# Shaping a minibinder for a Variovorax DUF4329 protein

Our target is a DUF4329 domain-containing protein from Variovorax.

Target sequence: MASPTFAPPPFPEPDQPFDTPEEAARAALQALLVQSIGNRNEFGGVICKFNNKFHVAPYFVGERNSVSPGLRLRNKGCMPVGAEAVAVAYFHTHPNVMGAGMTMQPDVFSDEDIGVANGSEVDAYIGSVSGLFLKFERSTQKTYIAGECLRNADTGPVPDWKKIKRKLNLKYEFLSPSAPEKAVVKPKPRVPDRKGPTMAPLR

Starting minibinder, 70 residues: EQPLSDPILDEAERLIFELAEAKNKGDKAGQAEVRRKIREFIAREAARLGISPDELRRRIKRTKEFDRVR

Backbone model:
Amino acid sequence: MASPTFAPPPFPEPDQPFDTPEEAARAALQALLVQSIGNRNEFGGVICKFNNKFHVAPYFVGERNSVSPGLRLRNKGCMPVGAEAVAVAYFHTHPNVMGAGMTMQPDVFSDEDIGVANGSEVDAYIGSVSGLFLKFERSTQKTYIAGECLRNADTGPVPDWKKIKRKLNLKYEFLSPSAPEKAVVKPKPRVPDRKGPTMAPLR
Amino acid sequence: EQPLSDPILDEAERLIFELAEAKNKGDKAGQAEVRRKIREFIAREAARLGISPDELRRRIKRTKEFDRVR
Repeated sequence: MASPTFAPPPFPEPDQPFDTPEEAARAALQALLVQSIGNRNEFGGVICKFNNKFHVAPYFVGERNSVSPGLRLRNKGCMPVGAEAVAVAYFHTHPNVMGAGMTMQPDVFSDEDIGVANGSEVDAYIGSVSGLFLKFERSTQKTYIAGECLRNADTGPVPDWKKIKRKLNLKYEFLSPSAPEKAVVKPKPRVPDRKGPTMAPLR
Repeated sequence: EQPLSDPILDEAERLIFELAEAKNKGDKAGQAEVRRKIREFIAREAARLGISPDELRRRIKRTKEFDRVR
């Protein structure tokens, strides 16, 4: 009898609402991570706040070591969610392990990742080949474990972020859950940022 | 070089997201149709601007992809 396999959930449609940006990012990354690892390309996209909920814009397929998540598109990529939507984060996958000729650590945000988050005034999320689910929080400039690990394979157990953190000596704290959408501060629509960070693509 | 007009950039963005949505769904026939629309759009607008199709593609890409992450 064959063991059950993991079938990734479908990528969220732009009109699917989430209560927190972490839930939106997790749904997006879980839909993509196994495929991203299998084809060894980074995938990425934008998370938008709209009507006091969070939504995921359509994703893009990038290259071995980079992706453009769409933050330079009109409304920082949030037009498919709505003209009044506000970009709050971007996400992407890190599907490759270190190996011959590869010096990038998959379980961190690169300097380029942080630069884009800061320049576009958004947070960032990654799902790594190890299954780590990480958030870079711009307001604190800190990286957090954003939740339990993502499934990173068709079979086998879900990875354990505590084991990965210990094995790799990572210093990330676990993120407190985001506040509910009913926080009292009214969001203001942002003028679209046509001049985001000037980042040369780095490989 | 003169910046691309807002109508050109808006149509390019619409096509970019239309292609992404077809790819996200695994709709290969839809992808082919959107790629045809892109070719026609590029050919028409490149001719109007007096530049090659490849040059127009490069200008659109430079405008839309300055956010590459690793």

All the structures and binding outcomes here come from computation; none has been measured.

## T63I

We begin in the binder's third helix, where Thr63, which only grazes target Arg72, becomes isoleucine. The mutant outperforms the starting design in silico and becomes the incumbent, the design we build on and compare against.

Ile63 still only grazes Arg72, but next door, binder Lys64 now rests against target Phe60 and hydrogen-bonds to the backbone of target Ser68, while binder Glu65 leaves that serine. The benefit may be indirect, a matter of how the helix end settles.

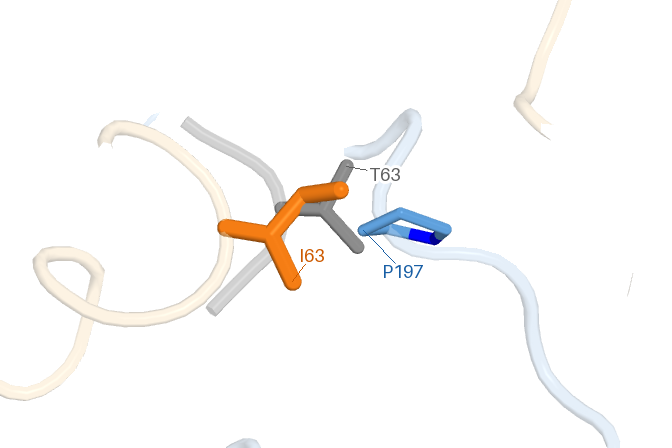
T63I beside target Pro197, with the old side chain in gray, the new one in orange and the target in blue. The close-ups each come from a single predicted structure, whose polar contacts are dashed; a bond that most other predictions lack is treated as absent in the text.

## E18A

Now to the binder's first helix, where Glu18, which has no lasting contact with the target, is trimmed to alanine. This scores below the incumbent, so glutamate stays. Alanine finds no partner either, and the contacts leave the result unexplained.

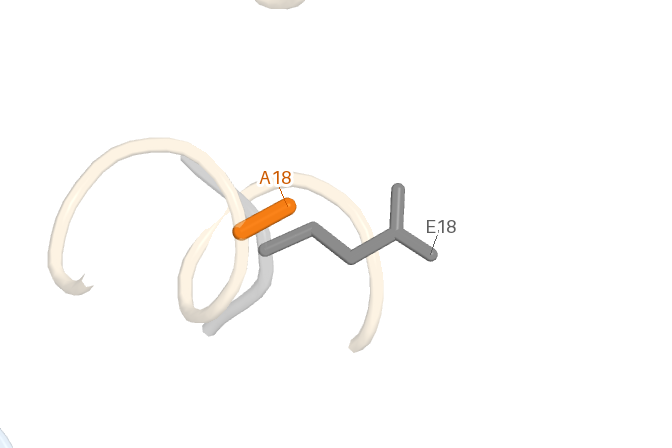
E18A, with no target residue near enough to draw.

## V69R

Val69, in the binder's tail loop, pairs backbone to backbone with target Val67 and nestles among target Val67, Tyr90, His92, Asp113 and Val116. Make it arginine, and the mutation is predicted to destabilize the complex severely.

The backbone pairing survives, but the side chain now lies against target Tyr90, Glu112 and Val116. A site that fits a compact, branched hydrophobe probably cannot seat a long, charged chain as snugly. We keep valine.

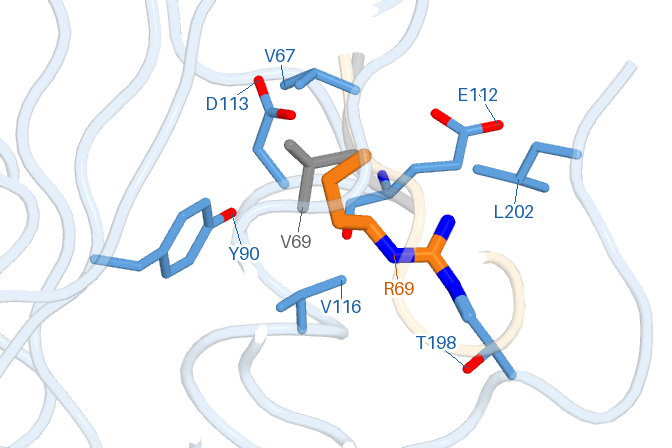
V69R among target residues including Val67, Tyr90, Glu112, Asp113 and Val116.

## R68L

One step back along the tail, binder Arg68 leans on target Ser66 and Val67 and hydrogen-bonds to both the backbone and side chain of that serine. Replacing it with leucine is expected to reduce affinity, and the incumbent stands.

Leucine touches target Val67 and Ser68, but its side chain cannot form hydrogen bonds. This polar stretch seems to reward a donor over packing alone.

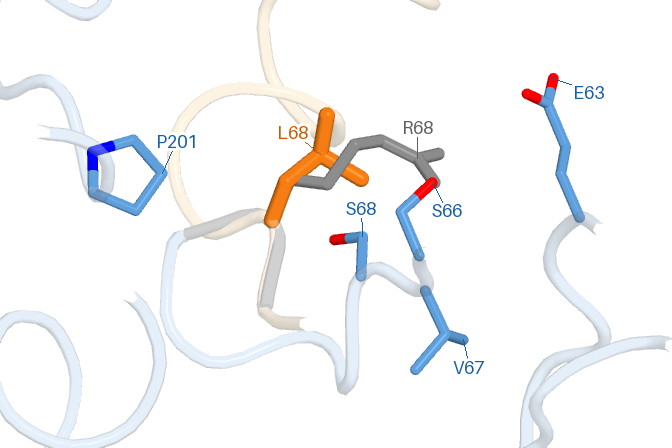
R68L with target Glu63, Ser66, Val67, Ser68 and Pro201.

## D6N

Early in the binder's first helix, Asp6 has no steady partner on the target. Changing it to asparagine preserves its size and removes its charge. The mutant underperforms in silico and is set aside.

Asn6 makes no steady contact either, and binder Lys64 loses its hydrogen bond to the target Ser68 backbone. Longer-range attraction to target Arg74 might favor the acid, though the direct contacts cannot settle that.

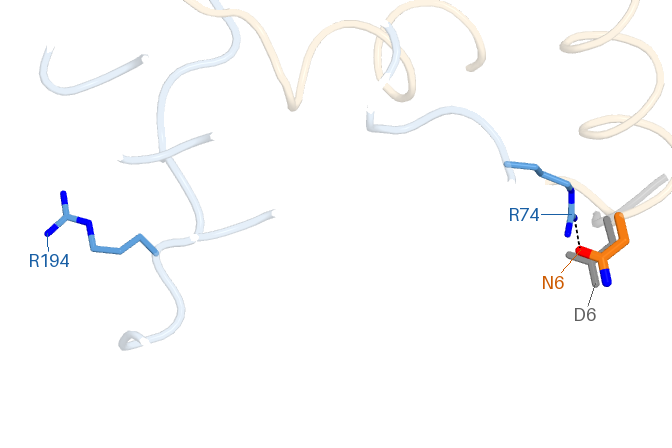
D6N with target Arg74 and Arg194.

## P3H

Pro3 sits in the binder's opening loop, without any persistent target contact, and here it becomes histidine. The mutant scores about level with the incumbent, so proline remains. Histidine is just as unengaged, which may be why the swap matters little.

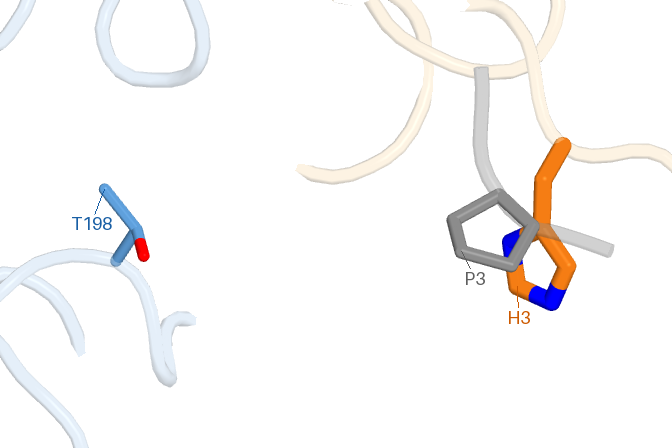
P3H with target Thr198.

## R70L

The binder's terminal residue, Arg70, lies against target Glu112 while its backbone hydrogen-bonds to target His92, His94 and Asp113. Leucine in its place is computed to be unfavorable, and we retain arginine.

Leu70 touches target Ser66 and Glu112 and keeps the bonds to His94 and Asp113, though not His92. Binder Arg68 trades its contact with target Val67 for a salt bridge to target Glu63. A positive side chain likely suits the acidic surroundings of position 70 better.

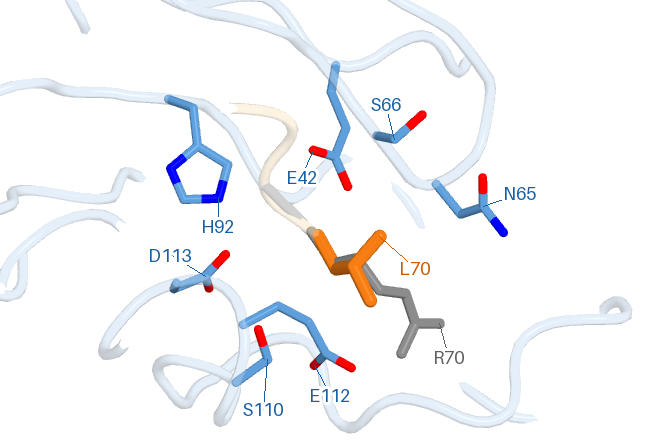
R70L among target residues including Ser66, His92, Glu112 and Asp113.

## N24W

Back on the first helix, binder Asn24 rests against target Tyr59 and hydrogen-bonds to its backbone. Suppose we put tryptophan there. The mutant scores far below the incumbent and is dropped.

No reliable binding arrangement emerges, so we have no new contacts to read. Plausibly, the bulky ring cannot fit where a small amide meets the target's backbone.

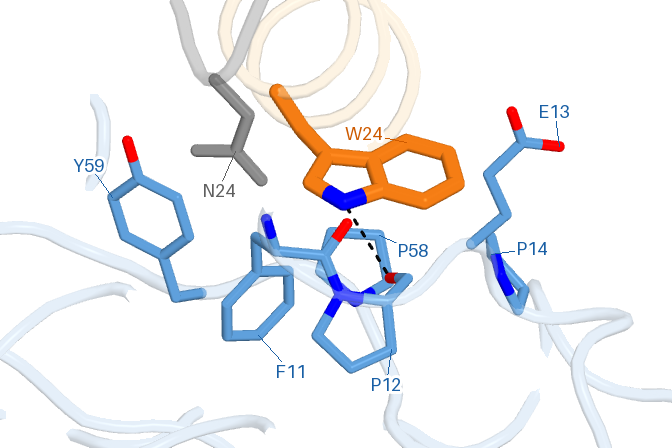
N24W with target Phe11, Pro12, Glu13, Pro14, Pro58 and Tyr59.

## N24M

What about flexible methionine in place of that same binder Asn24, against target Tyr59? This mutation is expected to reduce affinity sharply, and asparagine stays.

Met24 still touches the tyrosine, but the hydrogen bond is gone. Binder Glu21 also leaves target Pro58, and binder Lys64 lets go of target Phe60 and Ser68. The asparagine's bond may help position the binder well beyond its own site.

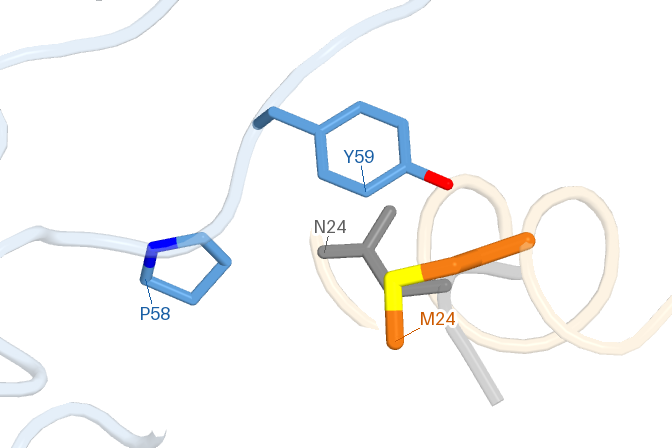
N24M with target Pro58 and Tyr59.

## K25R

Next along the helix, binder Lys25 just brushes the target's Glu13. We exchange it for arginine, keeping the positive charge. In silico, the mutant underperforms, so lysine is retained. Arginine makes the same marginal contact, and nothing at the interface accounts for the difference.

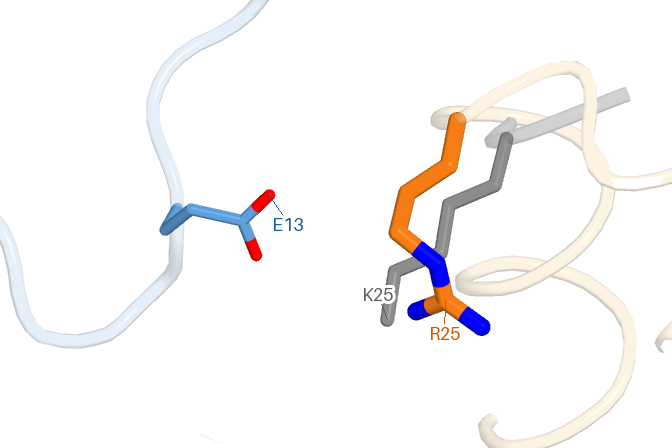
K25R with target Glu13.

## F66A

At the start of the binder's tail, Phe66 lies against target Arg72. Cutting it back to alanine removes the whole ring. The mutation is predicted to stabilize the complex, making T63I/F66A our incumbent.

Ala66 still touches Arg72, and its backbone now hydrogen-bonds to target Ser68, while binder Lys64 and Asp67 each give up a bond to that serine. Asp67 gains a salt bridge to target Arg72 and contact with target Val116, and binder Val69 reaches target Pro69. Removing the ring may let the tail settle more closely.

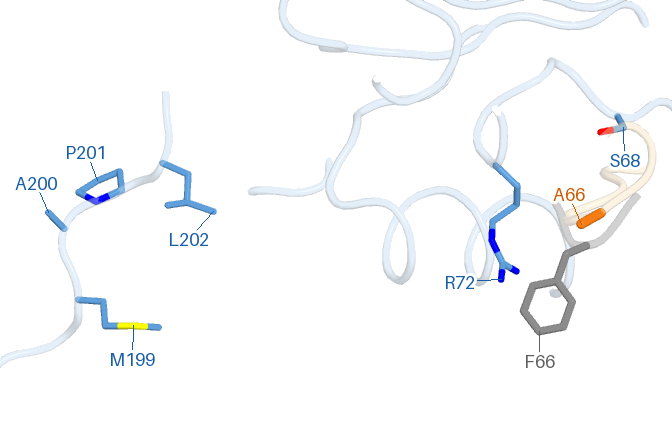
F66A with target Ser68, Arg72 and Met199 through Leu202.

## E18A again

On this new background, binder Glu18 in the first helix still has no steady target contact, and again becomes alanine. This time the mutation is computed to be roughly neutral, and it is not carried forward.

Ala18 remains unengaged. Far away, binder Arg70 exchanges a salt bridge with target Glu112 for a hydrogen bond to the target Asn65 backbone. Why the two backgrounds respond differently is unclear.

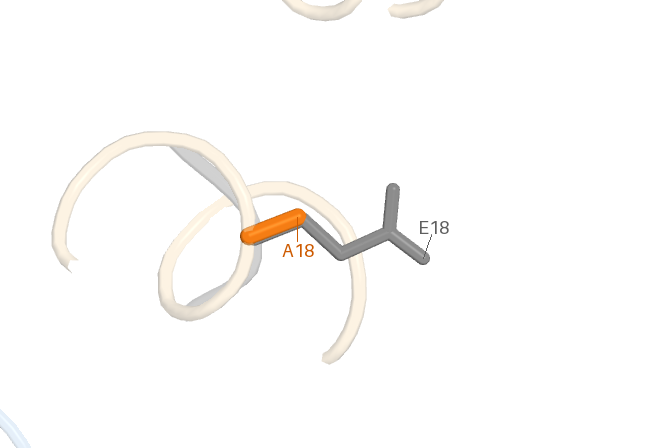
E18A, with no target residue within drawing distance.

## F17Y

Phe17, on the binder's first helix, fits against a largely hydrophobic patch of target Pro58, Phe60, Leu73, Gly77 and Pro80. Tyrosine adds just a hydroxyl. That addition is predicted to destabilize the complex, so we keep phenylalanine.

Tyr17 preserves most of the packing and even hydrogen-bonds to the Gly77 backbone. Presumably, that bond does not repay the cost of taking a hydroxyl out of water.

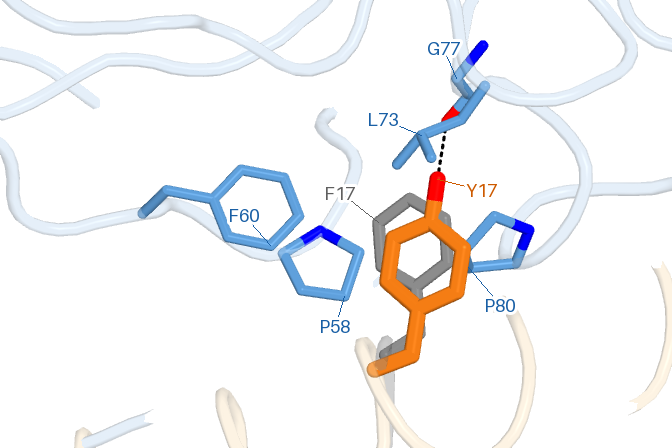
F17Y with target Pro58, Phe60, Leu73, Gly77 and Pro80.

## I16L

Its neighbor, binder Ile16, presses on target Phe60 and Leu73. Leucine offers the same atoms with different branching. The mutant scores below the incumbent, and isoleucine stays.

Leu16 hardly reaches either partner. Contacts also rearrange elsewhere, including loss of the salt bridge between binder Asp67 and target Arg72. Shape appears to matter here, beyond simply being hydrophobic.

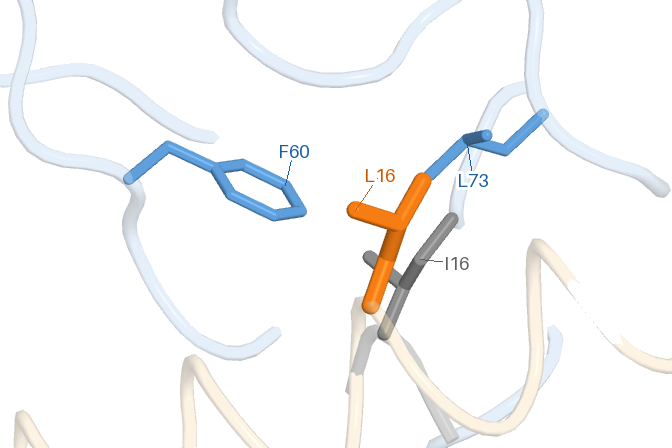
I16L with target Phe60 and Leu73.

## N24Y

We return to binder Asn24, with its hydrogen bond to the target Tyr59 backbone, and substitute tyrosine. This is computed to be strongly unfavorable, and the incumbent holds.

The ring touches target Glu13, Pro14 and Tyr59, but the hydrogen bond disappears and the binder shifts, breaking the salt bridge from its Asp10 to target Arg74. Together with tryptophan and methionine, this suggests that the site needs a small polar group able to bond to the backbone.

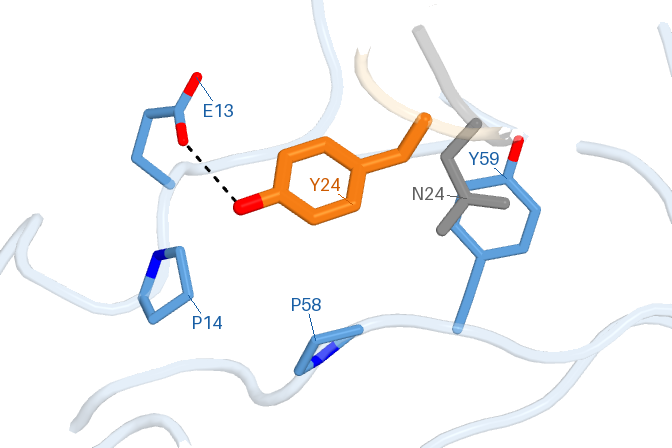
N24Y with target Glu13, Pro14, Pro58 and Tyr59.

## K64Y

In the third helix, binder Lys64 lies against target Phe60, and its backbone hydrogen-bonds to target Ser68. A change to tyrosine is expected to reduce affinity, so lysine remains.

Tyr64 turns to target Arg72 and Leu73 instead. Binder Ala66 loses its bond to target Ser68, and binder Asp67 returns to that serine, leaving target Arg72 and Val116. The ring may disturb the tail arrangement that came with F66A.

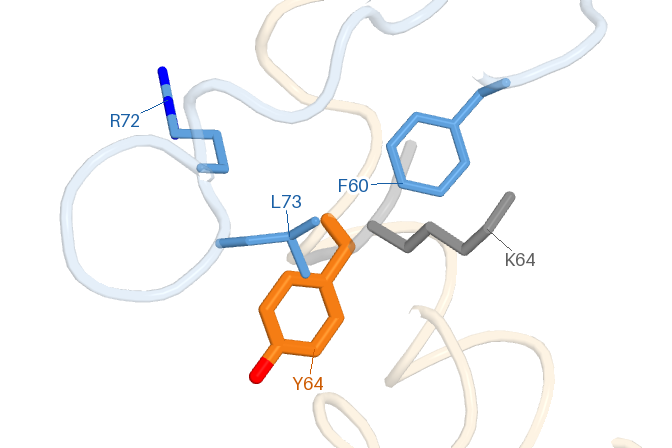
K64Y with target Phe60, Arg72 and Leu73.

## E13S

The binder's own Glu13, in the first helix, touches target Leu73 and Arg74 and hydrogen-bonds to the Arg74 backbone. We shorten it to serine. The mutant outperforms the incumbent in silico and replaces it.

Ser13 keeps the hydrogen bond and rests against target Arg74 and Met79. Binder Asp6 and Leu9 now reach Arg74 too, and binder Asp10 meets Met79, although binder Val69 leaves target Pro69. The smaller side chain probably lets the helix draw closer to this target loop.

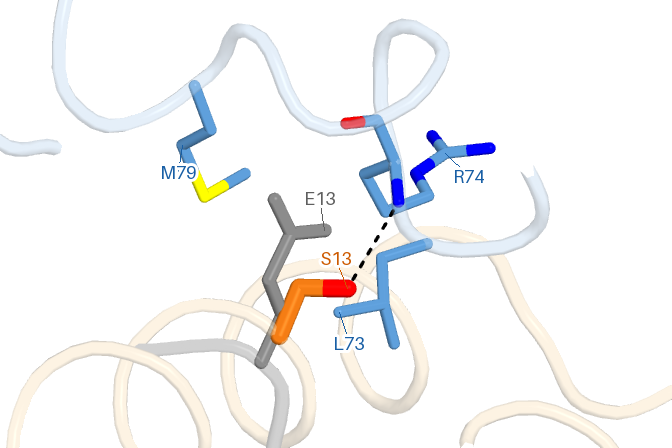
E13S with target Leu73, Arg74 and Met79.

## E13S/T63I/F66A

The best design of the series carries E13S/T63I/F66A and scores far above the starting design, with a confidently predicted interface.

Its sequence: EQPLSDPILDEASRLIFELAEAKNKGDKAGQAEVRRKIREFIAREAARLGISPDELRRRIKRIKEADRVR

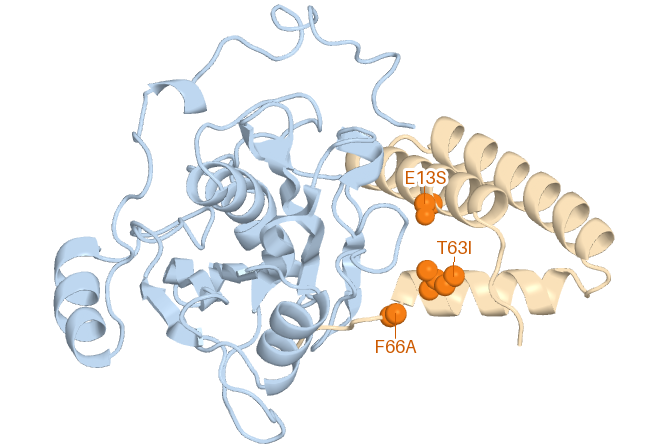
The whole complex, with the target in pale blue, the binder in pale orange and the E13S/T63I/F66A side chains as orange spheres.

So what does this target want from a binder? Along the binder's first helix, the predictions favor well-fitted hydrophobes, Ile16 and Phe17, which join Ala20 against the patch around target Phe60. They favor small hydrogen-bonding side chains on either side: binder Ser13 for the target Arg74 backbone and, especially, binder Asn24 for the target Tyr59 backbone. Acids at binder positions 6 and 10 complement the charge of Arg74.

In the binder's third helix and tail, the predictions favor isoleucine at 63, lysine at 64 and a small residue at 66, with Asp67 pairing with target Arg72. Compact binder Val69 fills the site around target Tyr90, flanked by binder Arg68, which bonds to target Ser66, and binder Arg70, which pairs with target Glu112.

They disfavor bulk at binder position 24 and a long, charged chain at 69 most strongly. They also weigh against aromatic rings at 64 and 66, a hydroxyl on the ring at 17, and leucine at 16, 68 or 70. Even the conservative D6N and K25R carry a predicted cost, so a position with little target contact is not necessarily free to change.